User: The target is cofilin from the Fusarium oxysporum species complex, and the binder is a nanobody. How does the starting design sit on it?

Target sequence: MASSITVSPDCSTAYTQLKDDKKYTYIIYRIVGKEIVTGETSEDGQWEDLQENLHKKGPAFAVYDFGESYGHKIAFISWTPGDTTARTKMIYGSVRDTVRHSLDNFSLHINAYDAGDIDKGGVLRLLD

Starting nanobody: EVQLVESGGGLVQAGGSLGLSCSASGLTISDYGMGWYRQAPGKQREFVARILRDGSTTYADTVKGRFTISRDNAKNTVYLQMNSLKPEDTAVYYCSSFRRNYPEYWGQGTLVTVSS

Backbone model:
């Protein structure tokens, strides 16, 4: 099942725009059918704006650039909140490493299941 | 030179309402995300509300349902409507502008005091 889910080429294109071009502050990826696609991008969203999107829209992968103050360190987030079905958690968990590897160059990897896992203060302390 | 100037602060009773304005000069707010932060005495500055260039809004949990951020790009002004005010909302409120790869700008602040 998981081996039939592919990463859309647009995911790598968007990530390059975040990483190399500094166009985006964050990107959210979602599984749609049998494909992982770019769901949302933001050019000016901050950590709190990413948290709000993840909370409202459910399971996702995300990448976030902490900006110049943190040397443009980038986090990879796998978000499967507690109200996610067991089937959906399994699907996202099974492709997580494939997605992370296809994008690469992350300073921080976060497997997040609730708001505490993406608390801004806690995440910033991990970047030190 | 860039200036963000807050206004509308003052003394208000608990349960009351107050509207803040932030007028910008030296920048065009439609090119920026805009936000409100607050700092109570002896505390760190905390996020209150943000409105992004695409119009999406985000609020701190402590103000959700009571505060509304909006912008008027033609007037180069950002607003914070504060309803159902509580004593714990007492703080200096700061306007800020955001862009991905360049300096964050801040206003001087406007004091809001909520009496019980």

Reply: Every structure and binding outcome here comes from computational prediction, with nothing measured in an assay. Numbering runs sequentially along each chain rather than by an antibody scheme.

The nanobody covers an acidic stretch of cofilin: a loop from E43 to Q46, followed by a helix carrying E48, D49 and E52. Its CDR2 residues R50, L52, R53 and T58 lie along this stretch. From the framework, F47 rests on cofilin's E48 and K64 pairs with E52, while CDR3 reaches toward the target's K22 loop and D65. This design is our first reference, the best so far, on which each candidate is built.

User: The first candidate is R100E, in CDR3. The arginine forms a salt bridge with cofilin's D65, hydrogen bonds to the backbone of K22 and Y24, and lies against T25. True or false: with R100E, the nanobody is predicted to bind less well than the reference.

Reply: True, predicted binding is weaker, and no reliable pose emerges. Reversing the charge probably turns attraction to D65 into repulsion.

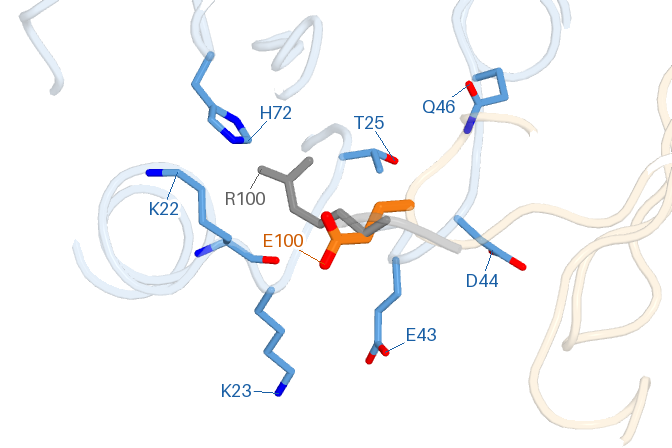
R100E near cofilin's K22, T25 and E43, with the old side chain gray, the new one orange and target residues blue. Dashes in these pictures mark polar contacts in a single prediction; the discussion ignores those that don't recur across predictions.

User: Also in CDR3, F98 rests against the target's Q46. Would F98D be expected to bind less well than the reference?

Reply: Yes, weaker binding is predicted, with no dependable placement on the target. Aspartate gives up the ring's broad surface and brings negative charge toward an acidic region, and either could be responsible.

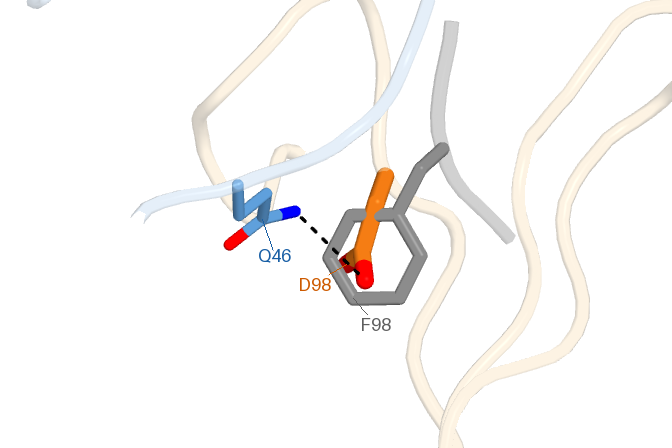
F98D beside cofilin's Q46.

User: T58 in CDR2 touches the target's E48 and E52 and hydrogen bonds to D49. Could T58V boost predicted binding?

Reply: No, it is predicted to reduce binding, and the pose becomes uncertain. Valine has nearly the shape of threonine but a methyl in place of the hydroxyl, which suggests that the hydrogen bond to D49 matters.

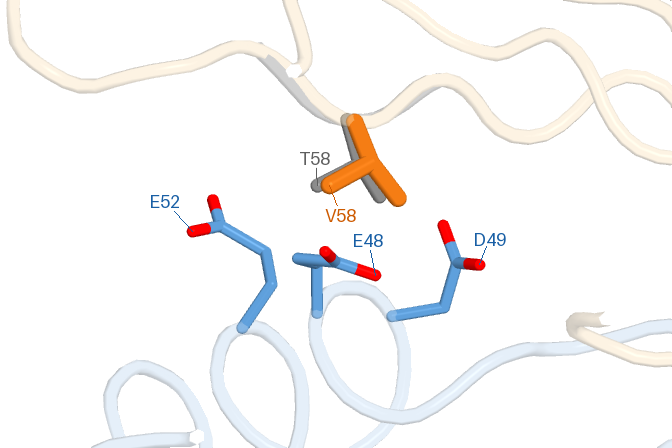
T58V with cofilin's E48, D49 and E52.

User: Back to R100, with its bridge to cofilin's D65 and its bonds to the K22 loop. Assess whether R100S is expected to gain or lose affinity.

Reply: It is expected to gain affinity, and it becomes the reference. Serine only grazes the target's T25, E43, D44 and Q46. Elsewhere, the nanobody's R50 gains a hydrogen bond to Q46, while F98 loses its contact with that residue. These contacts do not readily explain the gain. Perhaps arginine fits awkwardly here, and a small neutral residue relieves that without the repulsion glutamate would bring.

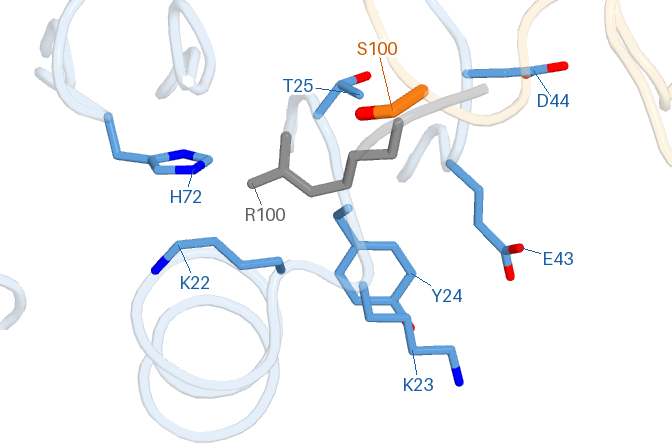
R100S among cofilin's K22, Y24, T25, E43 and D44.

User: G33 in CDR1 makes only light contact with the target's D44. True or false: G33D weakens predicted binding relative to the new reference.

Reply: True, and by a large margin, leaving no credible pose. Glycine has no side chain, so aspartate may both crowd this spot and repel D44.

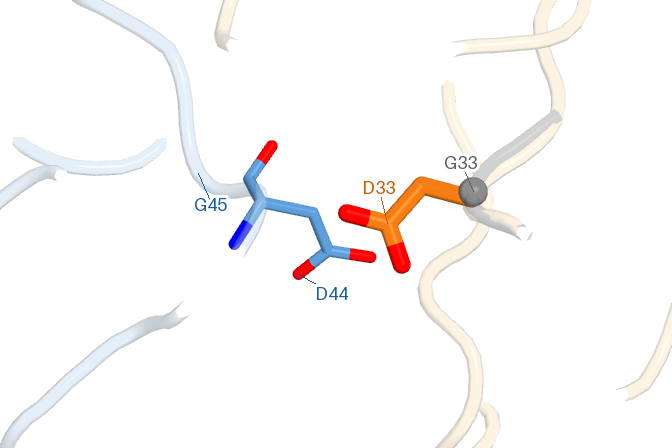
G33D next to cofilin's D44 and G45.

User: Its neighbor Y32 also just brushes cofilin's D44. Would Y32T be expected to bind less well?

Reply: Yes, weaker binding is predicted, although threonine brushes D44 too. The nanobody's G33 gains a backbone hydrogen bond to D44, and S100 gains one to Q46. F98 moves from D44 to Q46, and R50 loses its hydrogen bond to Q46. This reshuffling gives no clear cause, though the tyrosine may help shape CDR1.

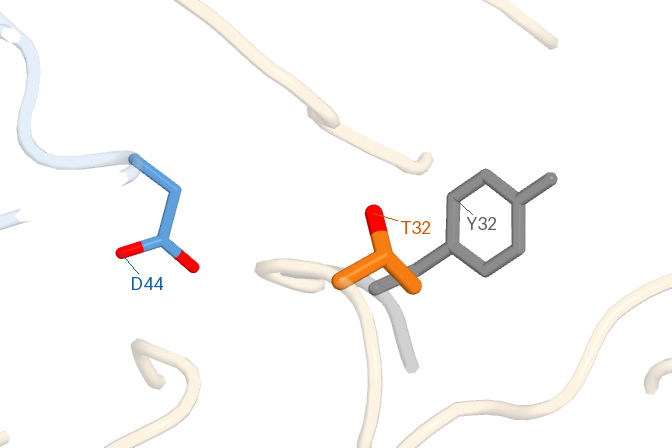
Y32T beside cofilin's D44.

User: R50 in CDR2 forms salt bridges with the target's E48 and D49, and both touches and hydrogen bonds to Q46. Could R50K improve modelled binding?

Reply: No, it is predicted to reduce binding sharply, and the nanobody has no reliable pose. Positive charge alone seems insufficient. Arginine's flat guanidinium group can engage several partners at once, which lysine's shorter side chain and compact amino group probably cannot match.

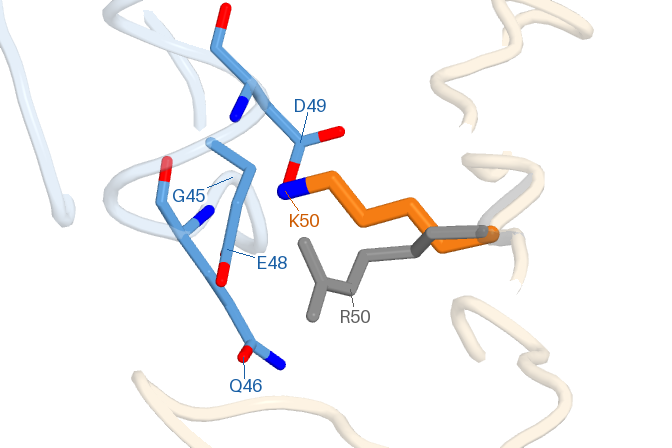
R50K with cofilin's Q46, E48 and D49.

User: R53, in the same CDR, forms salt bridges with cofilin's E43 and D44, lies against D44 and has a backbone hydrogen bond to it. Assess whether R53N is predicted to gain or lose affinity.

Reply: It is predicted to lose a great deal, and its placement is uncertain. Asparagine is polar, but short and neutral, so it cannot replace the charge pairing with this acidic loop.

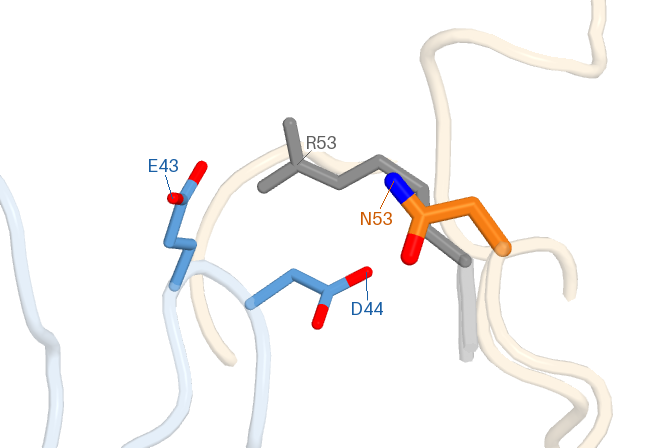
R53N facing cofilin's E43 and D44.

User: L52 in CDR2 nestles against the target's D44, G45 and D49. True or false: L52F is predicted to bind less well than the reference.

Reply: True, far less well, and no trustworthy complex forms in the prediction. Cofilin's G45 lets a side chain come close to the backbone, and a rigid ring may fit that space poorly.

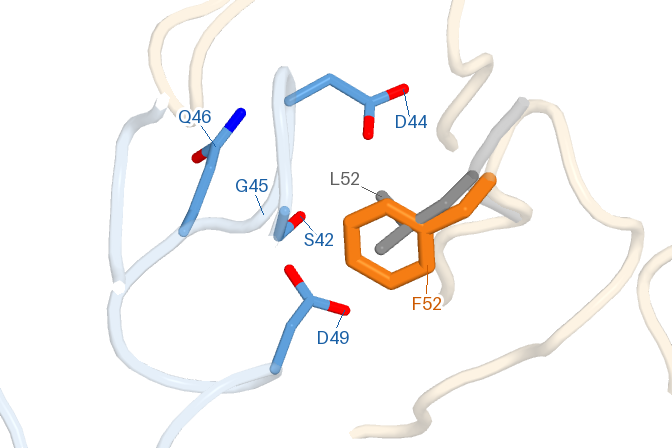
L52F against cofilin's D44, G45, Q46 and D49.

User: Would weaker binding be expected with L52V, a smaller residue on that same D44, G45 and D49 surface?

Reply: Yes, much weaker binding is expected, again without a settled pose. Valine may fall short of the surface leucine reaches, so hydrophobic character alone seems not to be enough.

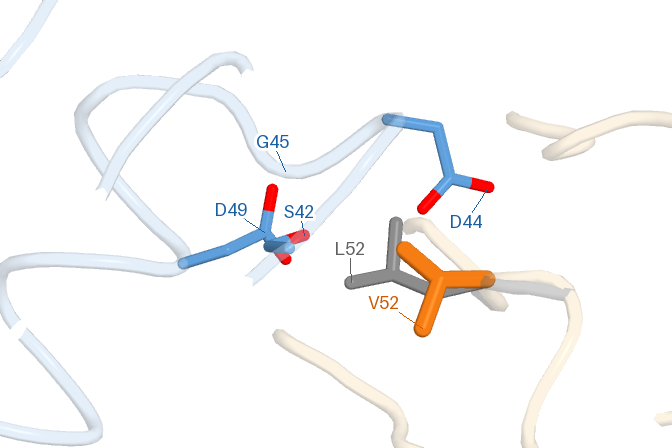
L52V near cofilin's D44, G45 and D49.

User: L52I keeps the size of the leucine that makes those contacts. Could it boost computed binding?

Reply: No, computed binding drops steeply, and the pose is unresolved. Isoleucine branches closer to the backbone than leucine does. Taken with phenylalanine and valine, this suggests that the site needs leucine's particular shape.

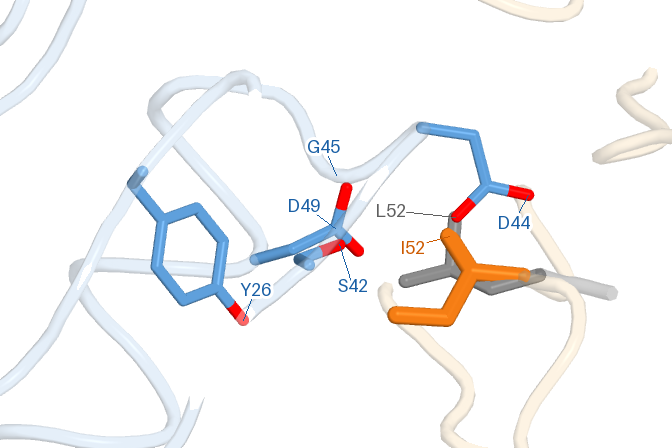
L52I with cofilin's S42, D44, G45 and D49.

User: Return to R53, which pairs with the target's E43 and D44. Assess whether R53I is expected to gain or lose affinity.

Reply: It is expected to lose heavily, with no convincing pose. Isoleucine offers those carboxylates neither charge nor side-chain hydrogen bonds. As with asparagine, the missing salt bridges are the probable cause.

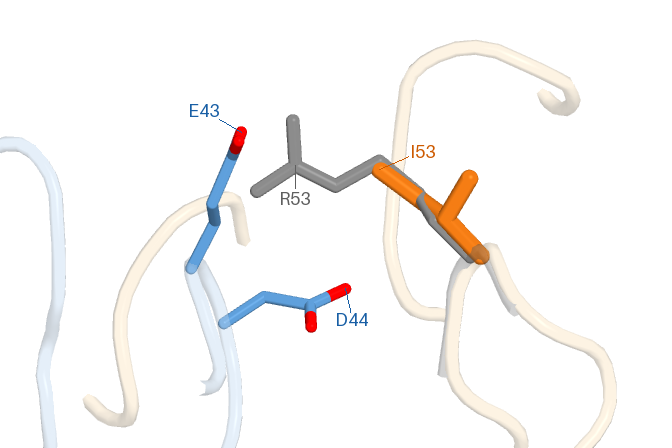
R53I beside cofilin's E43 and D44.

User: R50V replaces the arginine that engages cofilin's Q46, E48 and D49. True or false: predicted binding falls below that of the reference.

Reply: True, it falls far below, and the nanobody cannot be placed with confidence. Valine lacks both reach and charge, presumably leaving E48 and D49 without their partner.

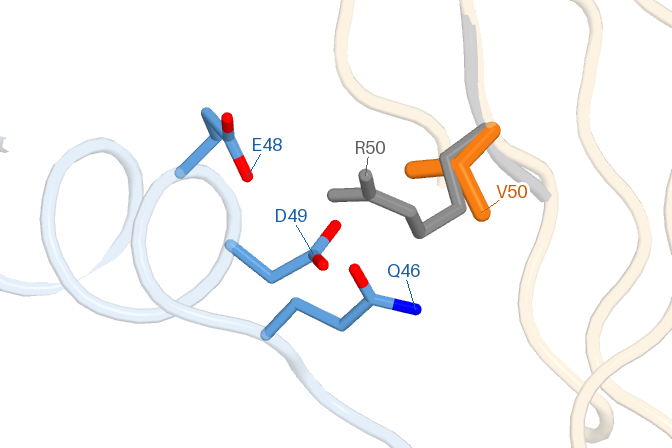
R50V with cofilin's Q46, E48 and D49.

User: Y102 in CDR3 has only a glancing contact with the target's Q46. Would Y102E be expected to bind less well?

Reply: No, much better binding is predicted, and this candidate becomes the reference, carrying R100S/Y102E. Glutamate hydrogen bonds to the backbone of cofilin's E68 and S69, and to the S69 side chain. It seems to trade a little-used ring for a new foothold. A carboxylate can suit even an acidic target where backbone amides and a hydroxyl are available to it.

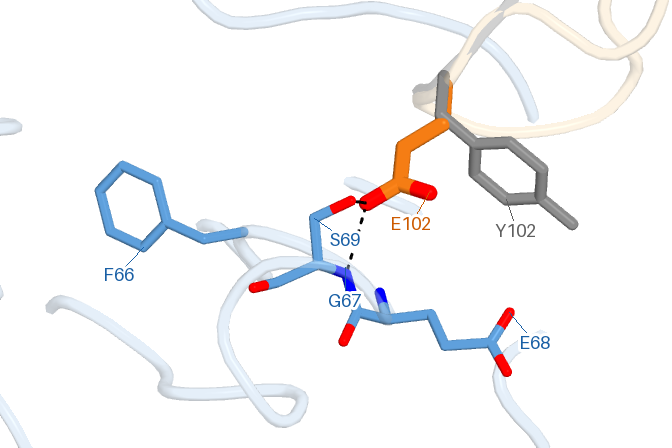
Y102E alongside cofilin's F66, G67, E68 and S69.

User: The nanobody's S100 only skims the target's T25, E43, D44 and Q46. Could S100K boost predicted binding?

Reply: Yes, it is predicted to boost binding, and the reference now carries R100K/Y102E relative to the start. Lysine lies along cofilin's K22, K23, Y24, T25 and E43, forms a salt bridge with D65, and makes a backbone-to-backbone hydrogen bond with E43.

The pose also shifts. The nanobody's T58 gains contact with E52, and F98 with G45 and Q46. Its N101 loses contact with T25 and a bond to the D65 backbone, and E102 loses its bond to the S69 backbone. Lysine may supply the positive charge with a slimmer tip than arginine, though the shift makes the cause hard to isolate.

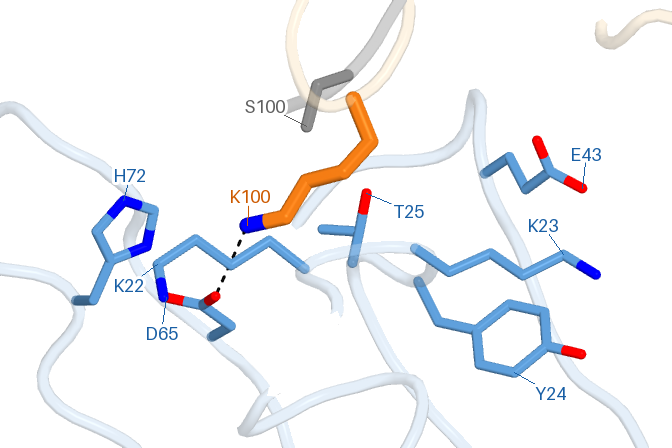
S100K among cofilin's K22, Y24, T25, E43 and D65.

User: Y32 in CDR1 is still in only slight contact with the target's D44. Assess whether Y32F is predicted to gain or lose affinity.

Reply: It is predicted to lose much of its affinity, and no reliable pose remains. Only a hydroxyl is removed, and the interface contacts do not account for so large an effect. Threonine also fares worse here, so the whole tyrosine may support the nanobody's own loop structure.

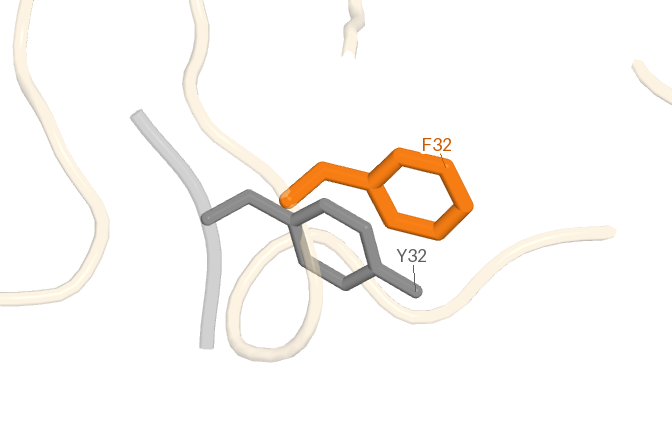
Y32F, with no cofilin residue close enough to be drawn.

User: N101 in CDR3 rests on cofilin's K22 and hydrogen bonds to its backbone. True or false: N101D is predicted to bind less well than the reference.

Reply: False, it is predicted to bind about as well, so the reference keeps N101. Aspartate still rests on K22 but lacks the hydrogen bond, while the nanobody's K100 gains packing against D65. That bond may contribute little, or the changes may offset each other.

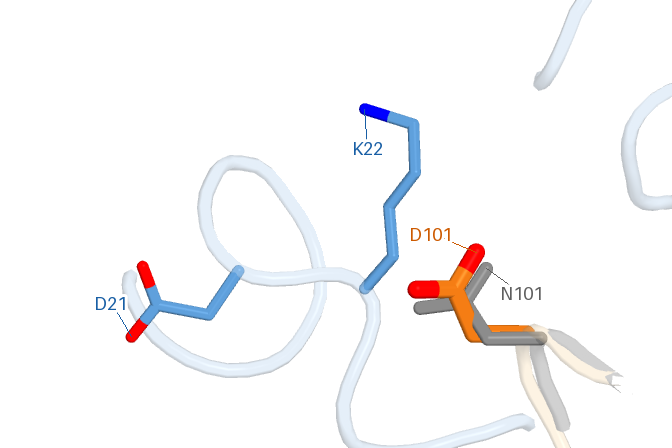
N101D near cofilin's D21 and K22.

User: In the current pose, R50 lies against the target's Q46 and D49 and forms salt bridges with E48 and D49. Would R50Q be expected to bind less well?

Reply: Yes, far weaker binding is predicted, with no dependable pose. Glutamine can hydrogen bond but is shorter and uncharged. Together with lysine and valine, it points to a need for both the charge and the geometry of arginine.

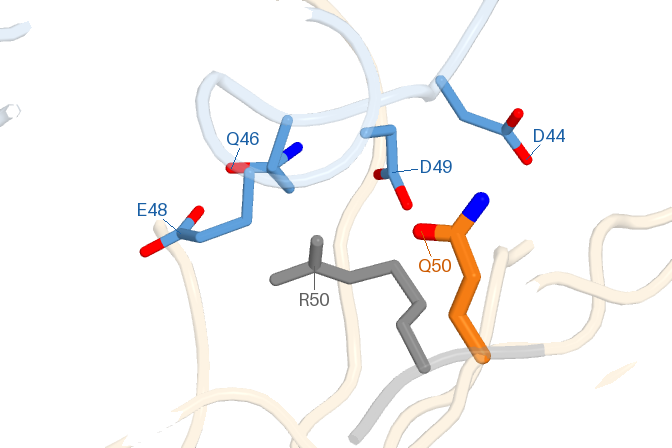
R50Q with cofilin's D44, Q46, E48 and D49.

User: Which design is best overall, and what does this target want from a binder?

Reply: The best is R100K/Y102E, predicted to bind far better than the starting design, with a confidently modelled interface.

Final nanobody: EVQLVESGGGLVQAGGSLGLSCSASGLTISDYGMGWYRQAPGKQREFVARILRDGSTTYADTVKGRFTISRDNAKNTVYLQMNSLKPEDTAVYYCSSFRKNEPEYWGQGTLVTVSS

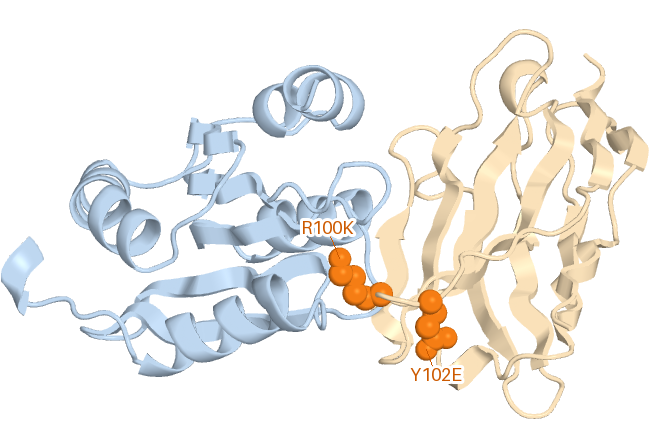
The whole final complex, with cofilin pale blue, the nanobody pale orange and the side chains that differ from the start as orange spheres.

The predictions favor a precisely fitted, positively charged CDR2 against cofilin's acidic loop and helix. That means arginine at 50 for the target's E48 and D49, arginine at 53 for E43 and D44, leucine at 52 over G45, and threonine's hydroxyl at 58 for D49. The nanobody's F47, K64 and R99 also contact E48, E52 and E43 respectively, although no candidate tests them.

CDR3 offers the room for improvement. The predictions favor lysine at 100, reaching the target's D65, and glutamate at 102, although E102 is not among the main contacts of the final pose and its role there is uncertain. Phenylalanine at 98 is worth keeping, and 101 accepts asparagine or aspartate.

They disfavor acidic side chains at 33, 98 and 100, and replacing Y32 despite its slight contact. Even conservative swaps in CDR2, such as R50K, L52I and T58V, are expected to weaken binding.